A tryptophan sits among the alanines and charged side chains that form the binding site on this target, a bacterial VapC family toxin from a type II toxin-antitoxin system. Facing it is a helical minibinder of 74 residues. Every structure and every effect on binding described here comes from computation, not experiment.

Target sequence: MRVLLDTHVALWWLKGDDRIPRQIRDIVAHPDTERFVSAATIWEIAIKSKLGKLPAAAAAVETMPACFTDIGFSMLDINAAHAKRAGSLPLHHRDPFDRMLVAQAAIESLTLISGDPVLSLYDVDTGWDAIR

Starting binder: SRAKRYRELMLDLGRLQRKYEHAKYVVSFLRRELKIASEGDKANIREQIASNKRKVVANKHDIAIVKAQIAALQ

Structure prediction before any mutation:
């Protein structure tokens, strides 16, 4: 299974936060799972921490991307096709970071792991609502 | 089948090993966060550290159990 974590789930994973359902934790921990964190998530963490909108993220800001790659995540770069798709998506979700993650998940055939029900309005495979 | 059971146990071991290493990393990450957190955040971070330390111990125990089950098949 190939998964892309949204920004909140990525931070919860770093903190061992139990808001991630056990079934999702088992999927992410599975030996055969390919795990991704987007450059868009890195960008979101950096900017929202600077704005004071993302409390208790200082250790992530200090250590990213290593804090993710050290625990088995691959970084997913943003390319022009991703940017074009993200800019063309319906504005169901007004957050451009979330639209970028949706675009990348669609283009790269990843399951987007997010607790945000608005993302299910996009044509992407989301893993949270269909816990396996 | 013995081969099917071995395959299942090896997958369980791999998942448990990843959970164990992840929990250890989380404790280290949260200790770094605790040093730089605001006073209002520290109580929650300490609780998260304690919870994840319990996960480290539990996962180490479960790994030993699964390893013993694998050895019994060989």
């Amino acid at each position: 299974m190939r998964v892309l974590l949204d920004t909140h789930v990525a931070l919860w994973w770093l903190k061992g936060d139990d808001r991630i359902p056990r079934q999702i934790r088992d999927i992410v921990a599975h030996p055969d799972t390919e795990r991704f964190v987007s450059a868009a998530t890195i960008w979101e963490i950096a900017i929202k921490s600077k704005l004071g909108k993302l409390p208790a993220a200082a250790a992530a800001v200090e250590t990213m991307p290593a804090c993710f790659t050290d625990i088995g995540f691959s970084m997913l770069d943003i390319n022009a096709a991703h940017a074009k798709r993200a800019g063309s998506l319906p504005l169901h979700h007004r957050d451009p970071f979330d639209r970028m993650l949706v675009a990348q998940a669609a283009i790269e055939s990843l399951t987007l792991i997010s607790g945000d029900p608005v993302l299910s309005l996009y044509d992407v495979d989301t893993g949270w609502d269909a816990i396996r | 089948s013995r081969a099917k059971r071995y395959r299942e146990l090896m997958l369980d071991l791999g998942r448990l090993q990843r959970k164990y290493e992840h929990a250890k990393y989380v404790v280290s990450f949260l200790r770094r966060e605790l040093k730089i957190a605001s006073e209002g955040d520290k109580a929650n971070i300490r609780e998260q550290i304690a919870s994840n330390k319990r996960k480290v111990v539990a996962n180490k125990h479960d790994i030993a159990i699964v390893k013993a089950q694998i050895a019994a098949l060989q």

Each round makes one edit to the binder and compares the result with the parent sequence, meaning the best design so far.

## Round 1: valine to phenylalanine

Q: Does p.Val26Phe affect how the binder binds the target?

A: It seems to: predicted binding weakens sharply. Val26, in the binder's first helix, rests against target Lys15 and Gly16. With phenylalanine, no reliable bound arrangement emerges, which suggests there is too little room for a ring.

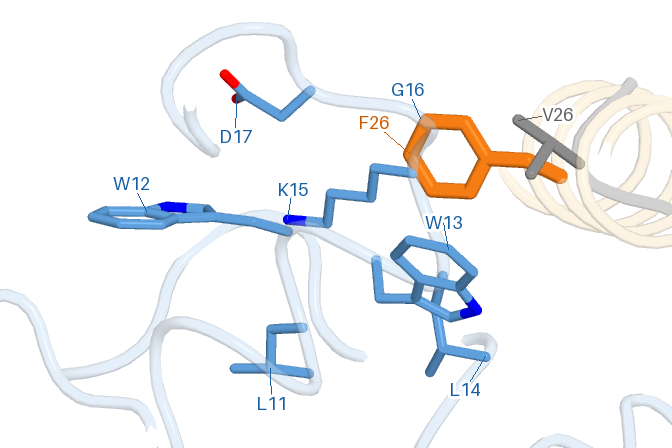
The p.Val26Phe variant is laid onto the parent's pose, with the old side chain gray, the new one orange and target residues, including Lys15 and Gly16, blue. These views use one predicted model apiece and draw its polar contacts as dashes; the text counts only contacts that most of the models share.

## Round 2: arginine to glutamine

Q: If p.Arg32Gln is introduced, what happens to binding?

A: Predicted binding decreases. Binder Arg32 lies against target Ala59 and Thr63 and forms a salt bridge with Glu62. The variant cannot be placed with confidence, but a shorter, neutral glutamine would forfeit that charge pair.

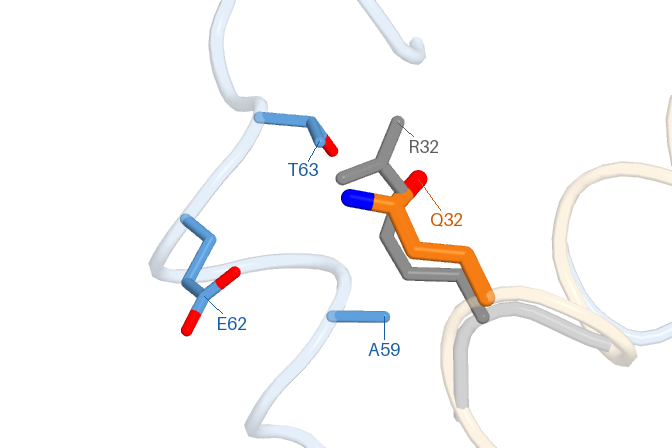
The p.Arg32Gln edit appears beside target Ala59, Glu62 and Thr63.

## Round 3: valine to methionine

Q: Does p.Val26Met tend to improve or spoil binding?

A: It is predicted to spoil it badly. Valine's fit against target Lys15 and Gly16 gives way to an uncertain complex. Methionine is flexible yet fares as phenylalanine does, pointing to size as the likely problem.

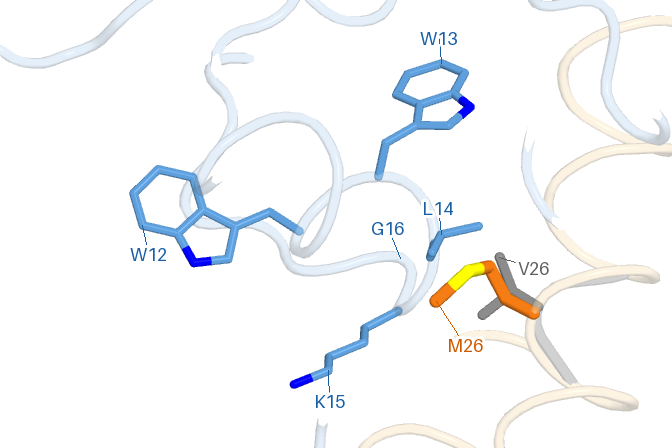
The p.Val26Met variant is overlaid on the parent's pose near target Trp13, Lys15 and Gly16.

## Round 4: valine to alanine

Q: Does p.Val26Ala improve binding to the target?

A: Yes, predicted binding improves, and the edit is carried forward. Alanine keeps the contact with target Lys15 and gives up Gly16. Binder Phe29 now reaches Lys15 too, while binder Glu33 and Gln48 gain hydrogen bonds to the target's Ala58 backbone and Asp17, respectively. A small side chain probably lets the helices settle closer, consistent with the poor showing of both larger ones.

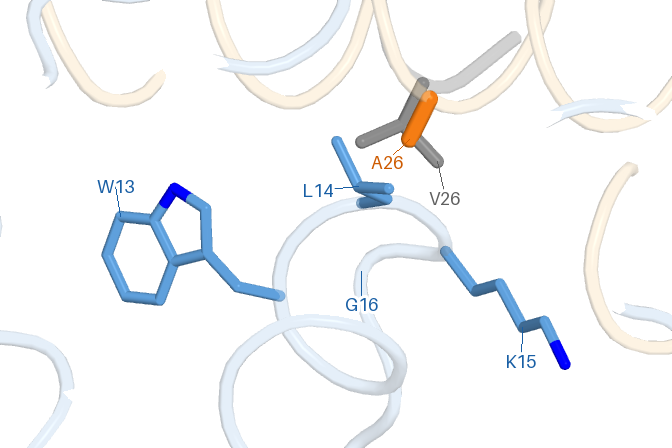
The p.Val26Ala edit is shown with target Trp13, Leu14, Lys15 and Gly16.

## Round 5: lysine to histidine

Q: Does p.Lys55His leave the target bound more firmly than the parent sequence does?

A: No, less firmly, by prediction. Lys55, in the binder's second helix, forms a salt bridge with target Asp18 and a hydrogen bond to the Gly16 backbone. Histidine, shorter and mostly neutral, offers only a hydrogen bond to Asp18. Gains elsewhere, including a bond from binder Ser51 to that aspartate, apparently fail to compensate.

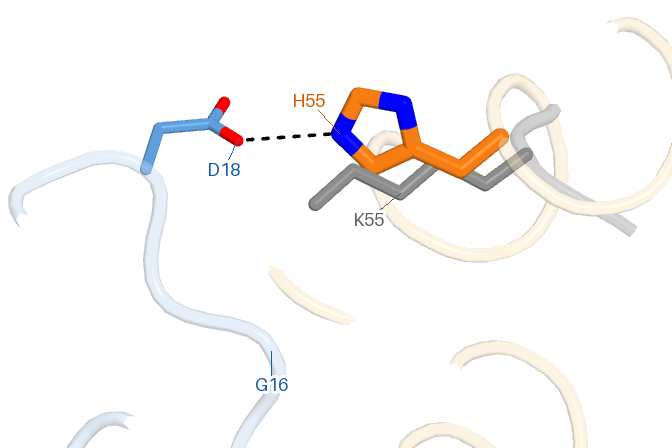
The p.Lys55His edit appears with target Gly16 and Asp18.

## Round 6: glutamine to threonine

Q: Which bin fits p.Gln48Thr: stronger binder, weaker binder or no change?

A: No change is predicted, so the parent sequence stays. Binder Gln48 hydrogen-bonds to target Asp17, whereas threonine merely grazes target Lys15. That hydrogen bond seems to contribute little.

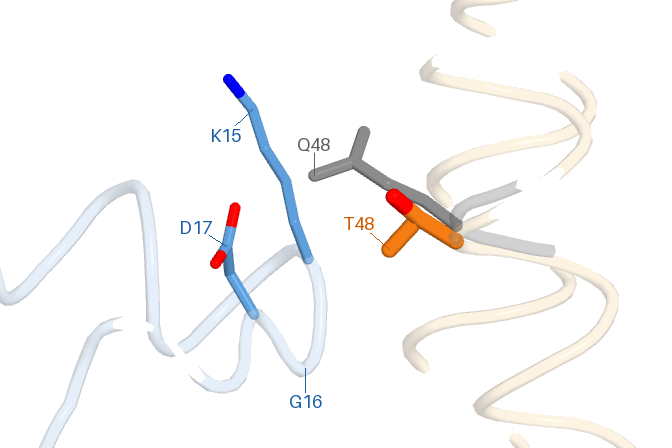
The p.Gln48Thr edit is shown near target Lys15, Gly16 and Asp17.

## Round 7: isoleucine to valine

Q: Can you tell me whether p.Ile36Val affects binding?

A: It doesn't appear to in the prediction, and isoleucine stays. Binder Ile36 leans on target Ala58, which the shorter valine only brushes. Binder Glu33 picks up contact with that alanine, perhaps offsetting the loss.

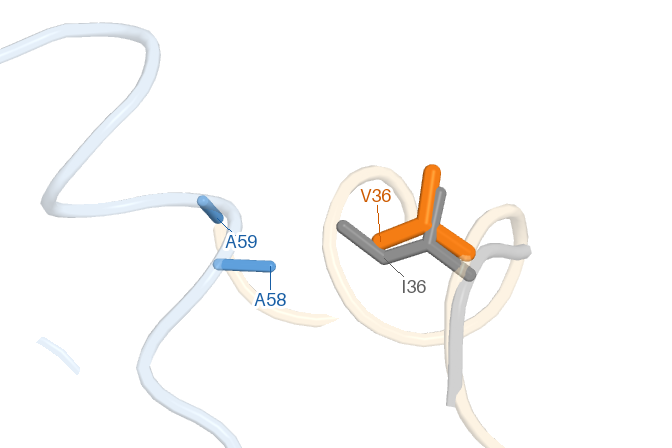
The p.Ile36Val edit appears beside target Ala58 and Ala59.

## Round 8: leucine to tryptophan

Q: What happens to binding once p.Leu30Trp is introduced?

A: Computed binding decreases steeply. Binder Leu30 sits against target Lys15, and the tryptophan variant has no dependable pose. This spot, one helical turn from position 26, may be similarly short of space.

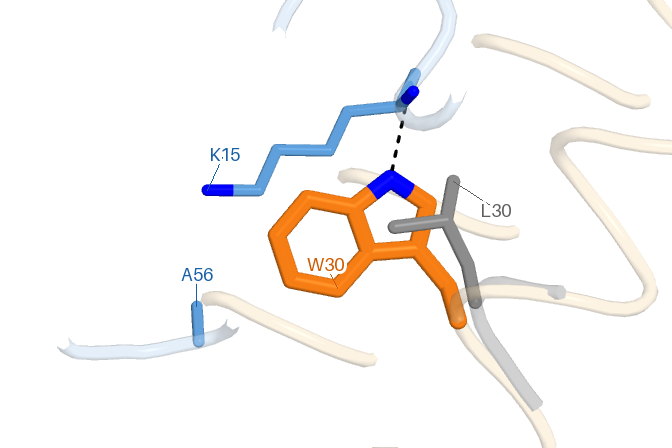
The p.Leu30Trp edit is shown with target Lys15 and Ala56.

## Round 9: lysine to leucine

Q: Is p.Lys19Leu more likely to improve binding or spoil it?

A: It is predicted to improve it greatly, and it joins the parent sequence. Binder Lys19 forms a salt bridge with target Asp26; leucine instead nestles against target Ala29. Binder Arg15 takes over the bridge, and binder Leu11 gains contact with target Pro31. The likely benefit is extra nonpolar packing while the aspartate still has a partner.

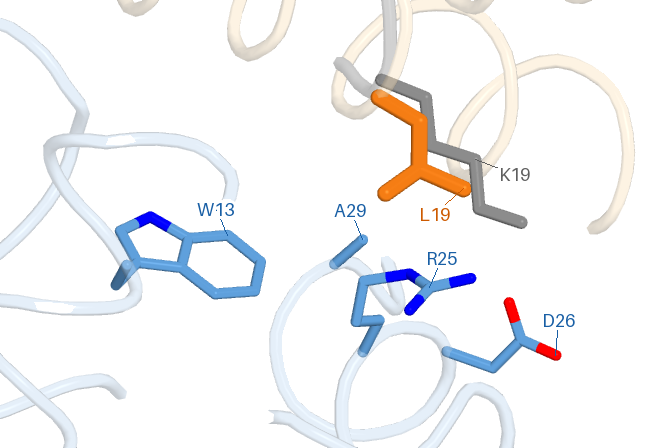
The p.Lys19Leu edit appears with target Trp13, Arg25, Asp26 and Ala29.

## Round 10: leucine to isoleucine

Q: Does p.Leu11Ile improve binding?

A: No, it is roughly neutral as modelled and is not kept. Both isomers touch target His30 and Pro31 from the binder's first helix, so this loop seems indifferent to where the side chain branches.

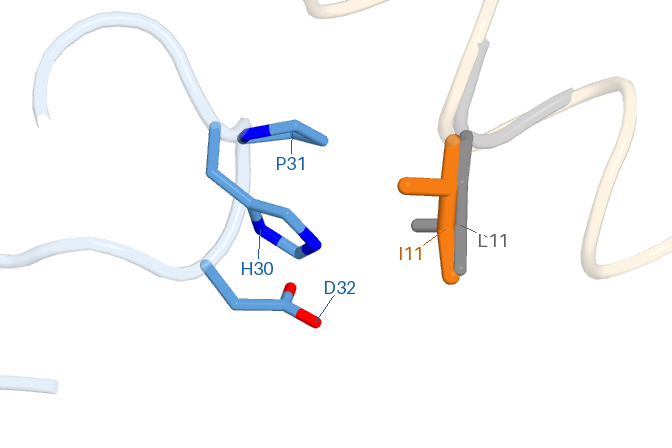
The p.Leu11Ile edit is shown beside target His30, Pro31 and Asp32.

## Round 11: glutamine to leucine

Q: Is the target held more firmly with p.Gln48Leu than with the parent sequence?

A: No, about as firmly, by prediction, so glutamine remains. The binder trades a hydrogen bond to target Asp17 for packing against Lys15 and Asp17. As with threonine, the bond looks dispensable.

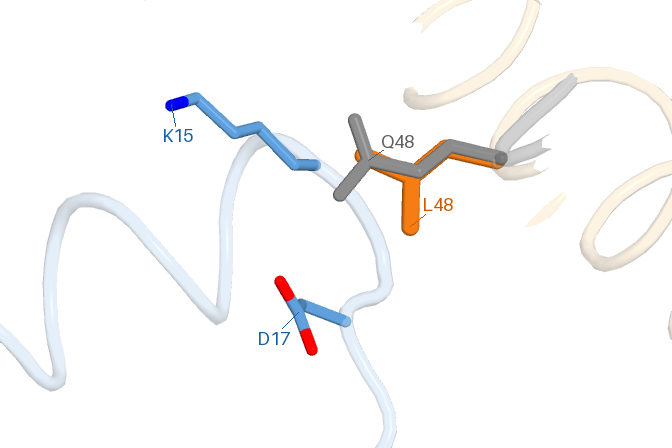
The p.Gln48Leu edit appears near target Lys15 and Asp17.

## Round 12: arginine to tyrosine

Q: Does p.Arg18Tyr sort as a stronger binder, a weaker binder or no change?

A: A stronger binder is predicted, and the edit is kept. Binder Arg18 touches target Ala29 and Arg35, bringing two positive charges together. Tyrosine retains both contacts, adds packing and a hydrogen bond with target Trp13, and hydrogen-bonds to the target's Ile71 backbone. Relief of repulsion and the new contacts may both contribute.

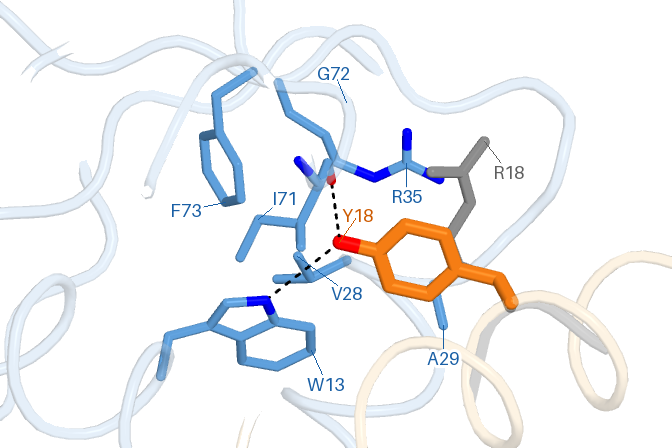
The p.Arg18Tyr edit is shown among target Trp13, Ala29, Arg35 and Ile71.

## Round 13: tyrosine to leucine

Q: Does p.Tyr25Leu make a difference to binding?

A: It doesn't appear to: computed binding is about level, and tyrosine stays. Binder Tyr25 spans target Cys67, Asp70 and Ile71, while leucine reaches only Ile71. Binder Glu33 also loses its packing against target Ala59. The contacts don't explain why these losses cost so little.

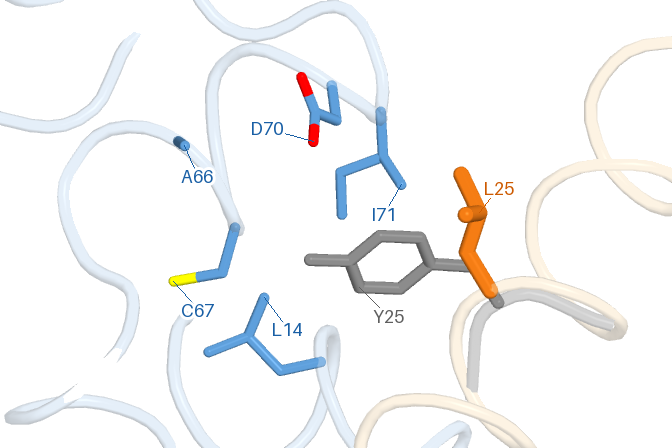
The p.Tyr25Leu edit appears with target Cys67, Asp70 and Ile71.

## Round 14: arginine to valine

Q: With p.Arg15Val in place, what happens to binding?

A: Predicted binding drops sharply. Binder Arg15 lies against target Asp26 and Ala29 and forms a salt bridge with the aspartate. Valine makes no lasting contact, the binder shifts, and its Leu11 leaves target Pro31. The long, charged arginine probably anchors this end of the helix.

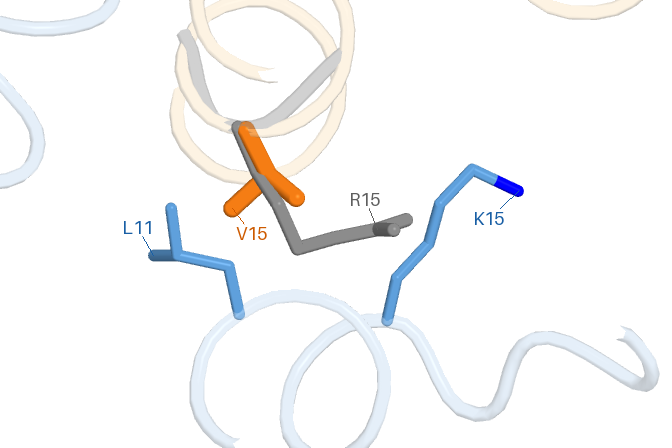
For p.Arg15Val, the parent binder is laid onto the new pose, with target Leu11 and Lys15 drawn.

## Round 15: phenylalanine to serine

Q: Would p.Phe29Ser tend to improve or spoil binding?

A: It is expected to spoil it severely. Binder Phe29 fills a largely nonpolar patch formed by target Leu14, Lys15, Ala59, Ala60 and Cys67. Small, polar serine scarcely reaches Leu14, and binder Arg32 and Glu33 lose packing too. The ring seems both to cover the patch and to steady its neighbours.

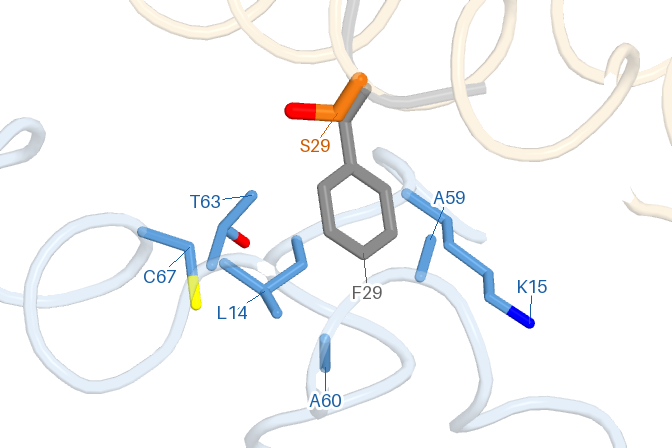
The p.Phe29Ser edit is shown amid target Leu14, Lys15, Ala59, Ala60 and Cys67.

## Round 16: arginine to proline

Q: Does p.Arg15Pro improve binding to the target?

A: No, it makes predicted binding much worse. Proline touches target Pro31, which binder Leu11 now misses, and gives up arginine's hold on target Asp26 and Ala29. Proline can distort a helix, but the lost salt bridge would account for the valine result as well.

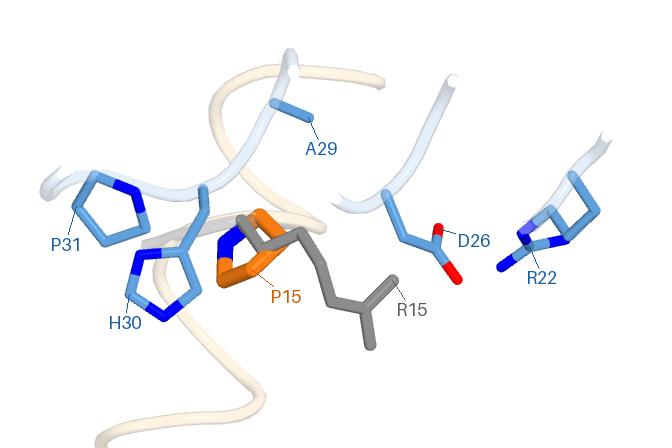
The p.Arg15Pro edit appears near target Asp26, Ala29, His30 and Pro31.

## Round 17: leucine to methionine

Q: Does p.Leu11Met grip the target more firmly than the parent sequence?

A: No, about as firmly, as computed, and leucine stays. Methionine meets target His30 and Pro31 just as leucine and isoleucine do, suggesting that several medium-sized nonpolar side chains can serve here.

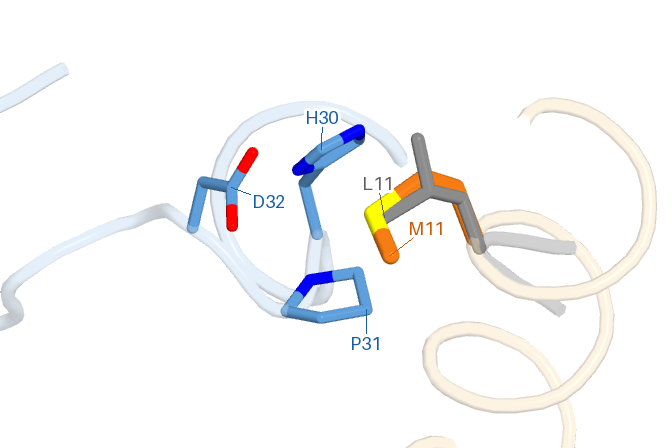
The p.Leu11Met edit is shown with target His30, Pro31 and Asp32.

## What the target wants

The best design carries p.Val26Ala, p.Lys19Leu and p.Arg18Tyr. It has a confidently modelled interface and is predicted to bind far better than the starting binder.

Final binder: SRAKRYRELMLDLGRLQYLYEHAKYAVSFLRRELKIASEGDKANIREQIASNKRKVVANKHDIAIVKAQIAALQ

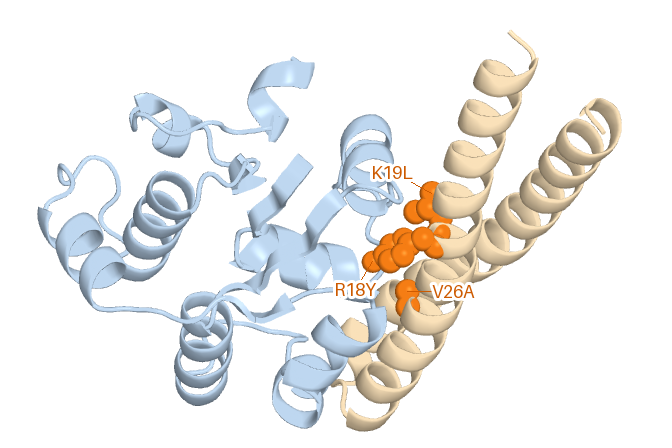
The whole final complex shows the target in pale blue, the binder in pale orange and the side chains that differ from the start as orange spheres.

The predictions favor a first helix that lies close to the target, with a small alanine at binder position 26, leucine at 30 and a large nonpolar ring at 29. Near target Trp13 and Ala29, they favor tyrosine at binder position 18 and leucine at 19 over positive residues. Binder His22 also hydrogen-bonds to that tryptophan, though no edit tests its importance.

Positive charge is favored at binder Arg15, Arg32 and Lys55, which pair with target Asp26, Glu62 and Asp18, respectively. Binder positions 11, 25, 36 and 48 tolerate the replacements tried. The predictions argue against added bulk at binder positions 26 and 30, a small polar residue at 29, a positive charge at 18 beside target Arg35, and giving up any of those three salt bridges.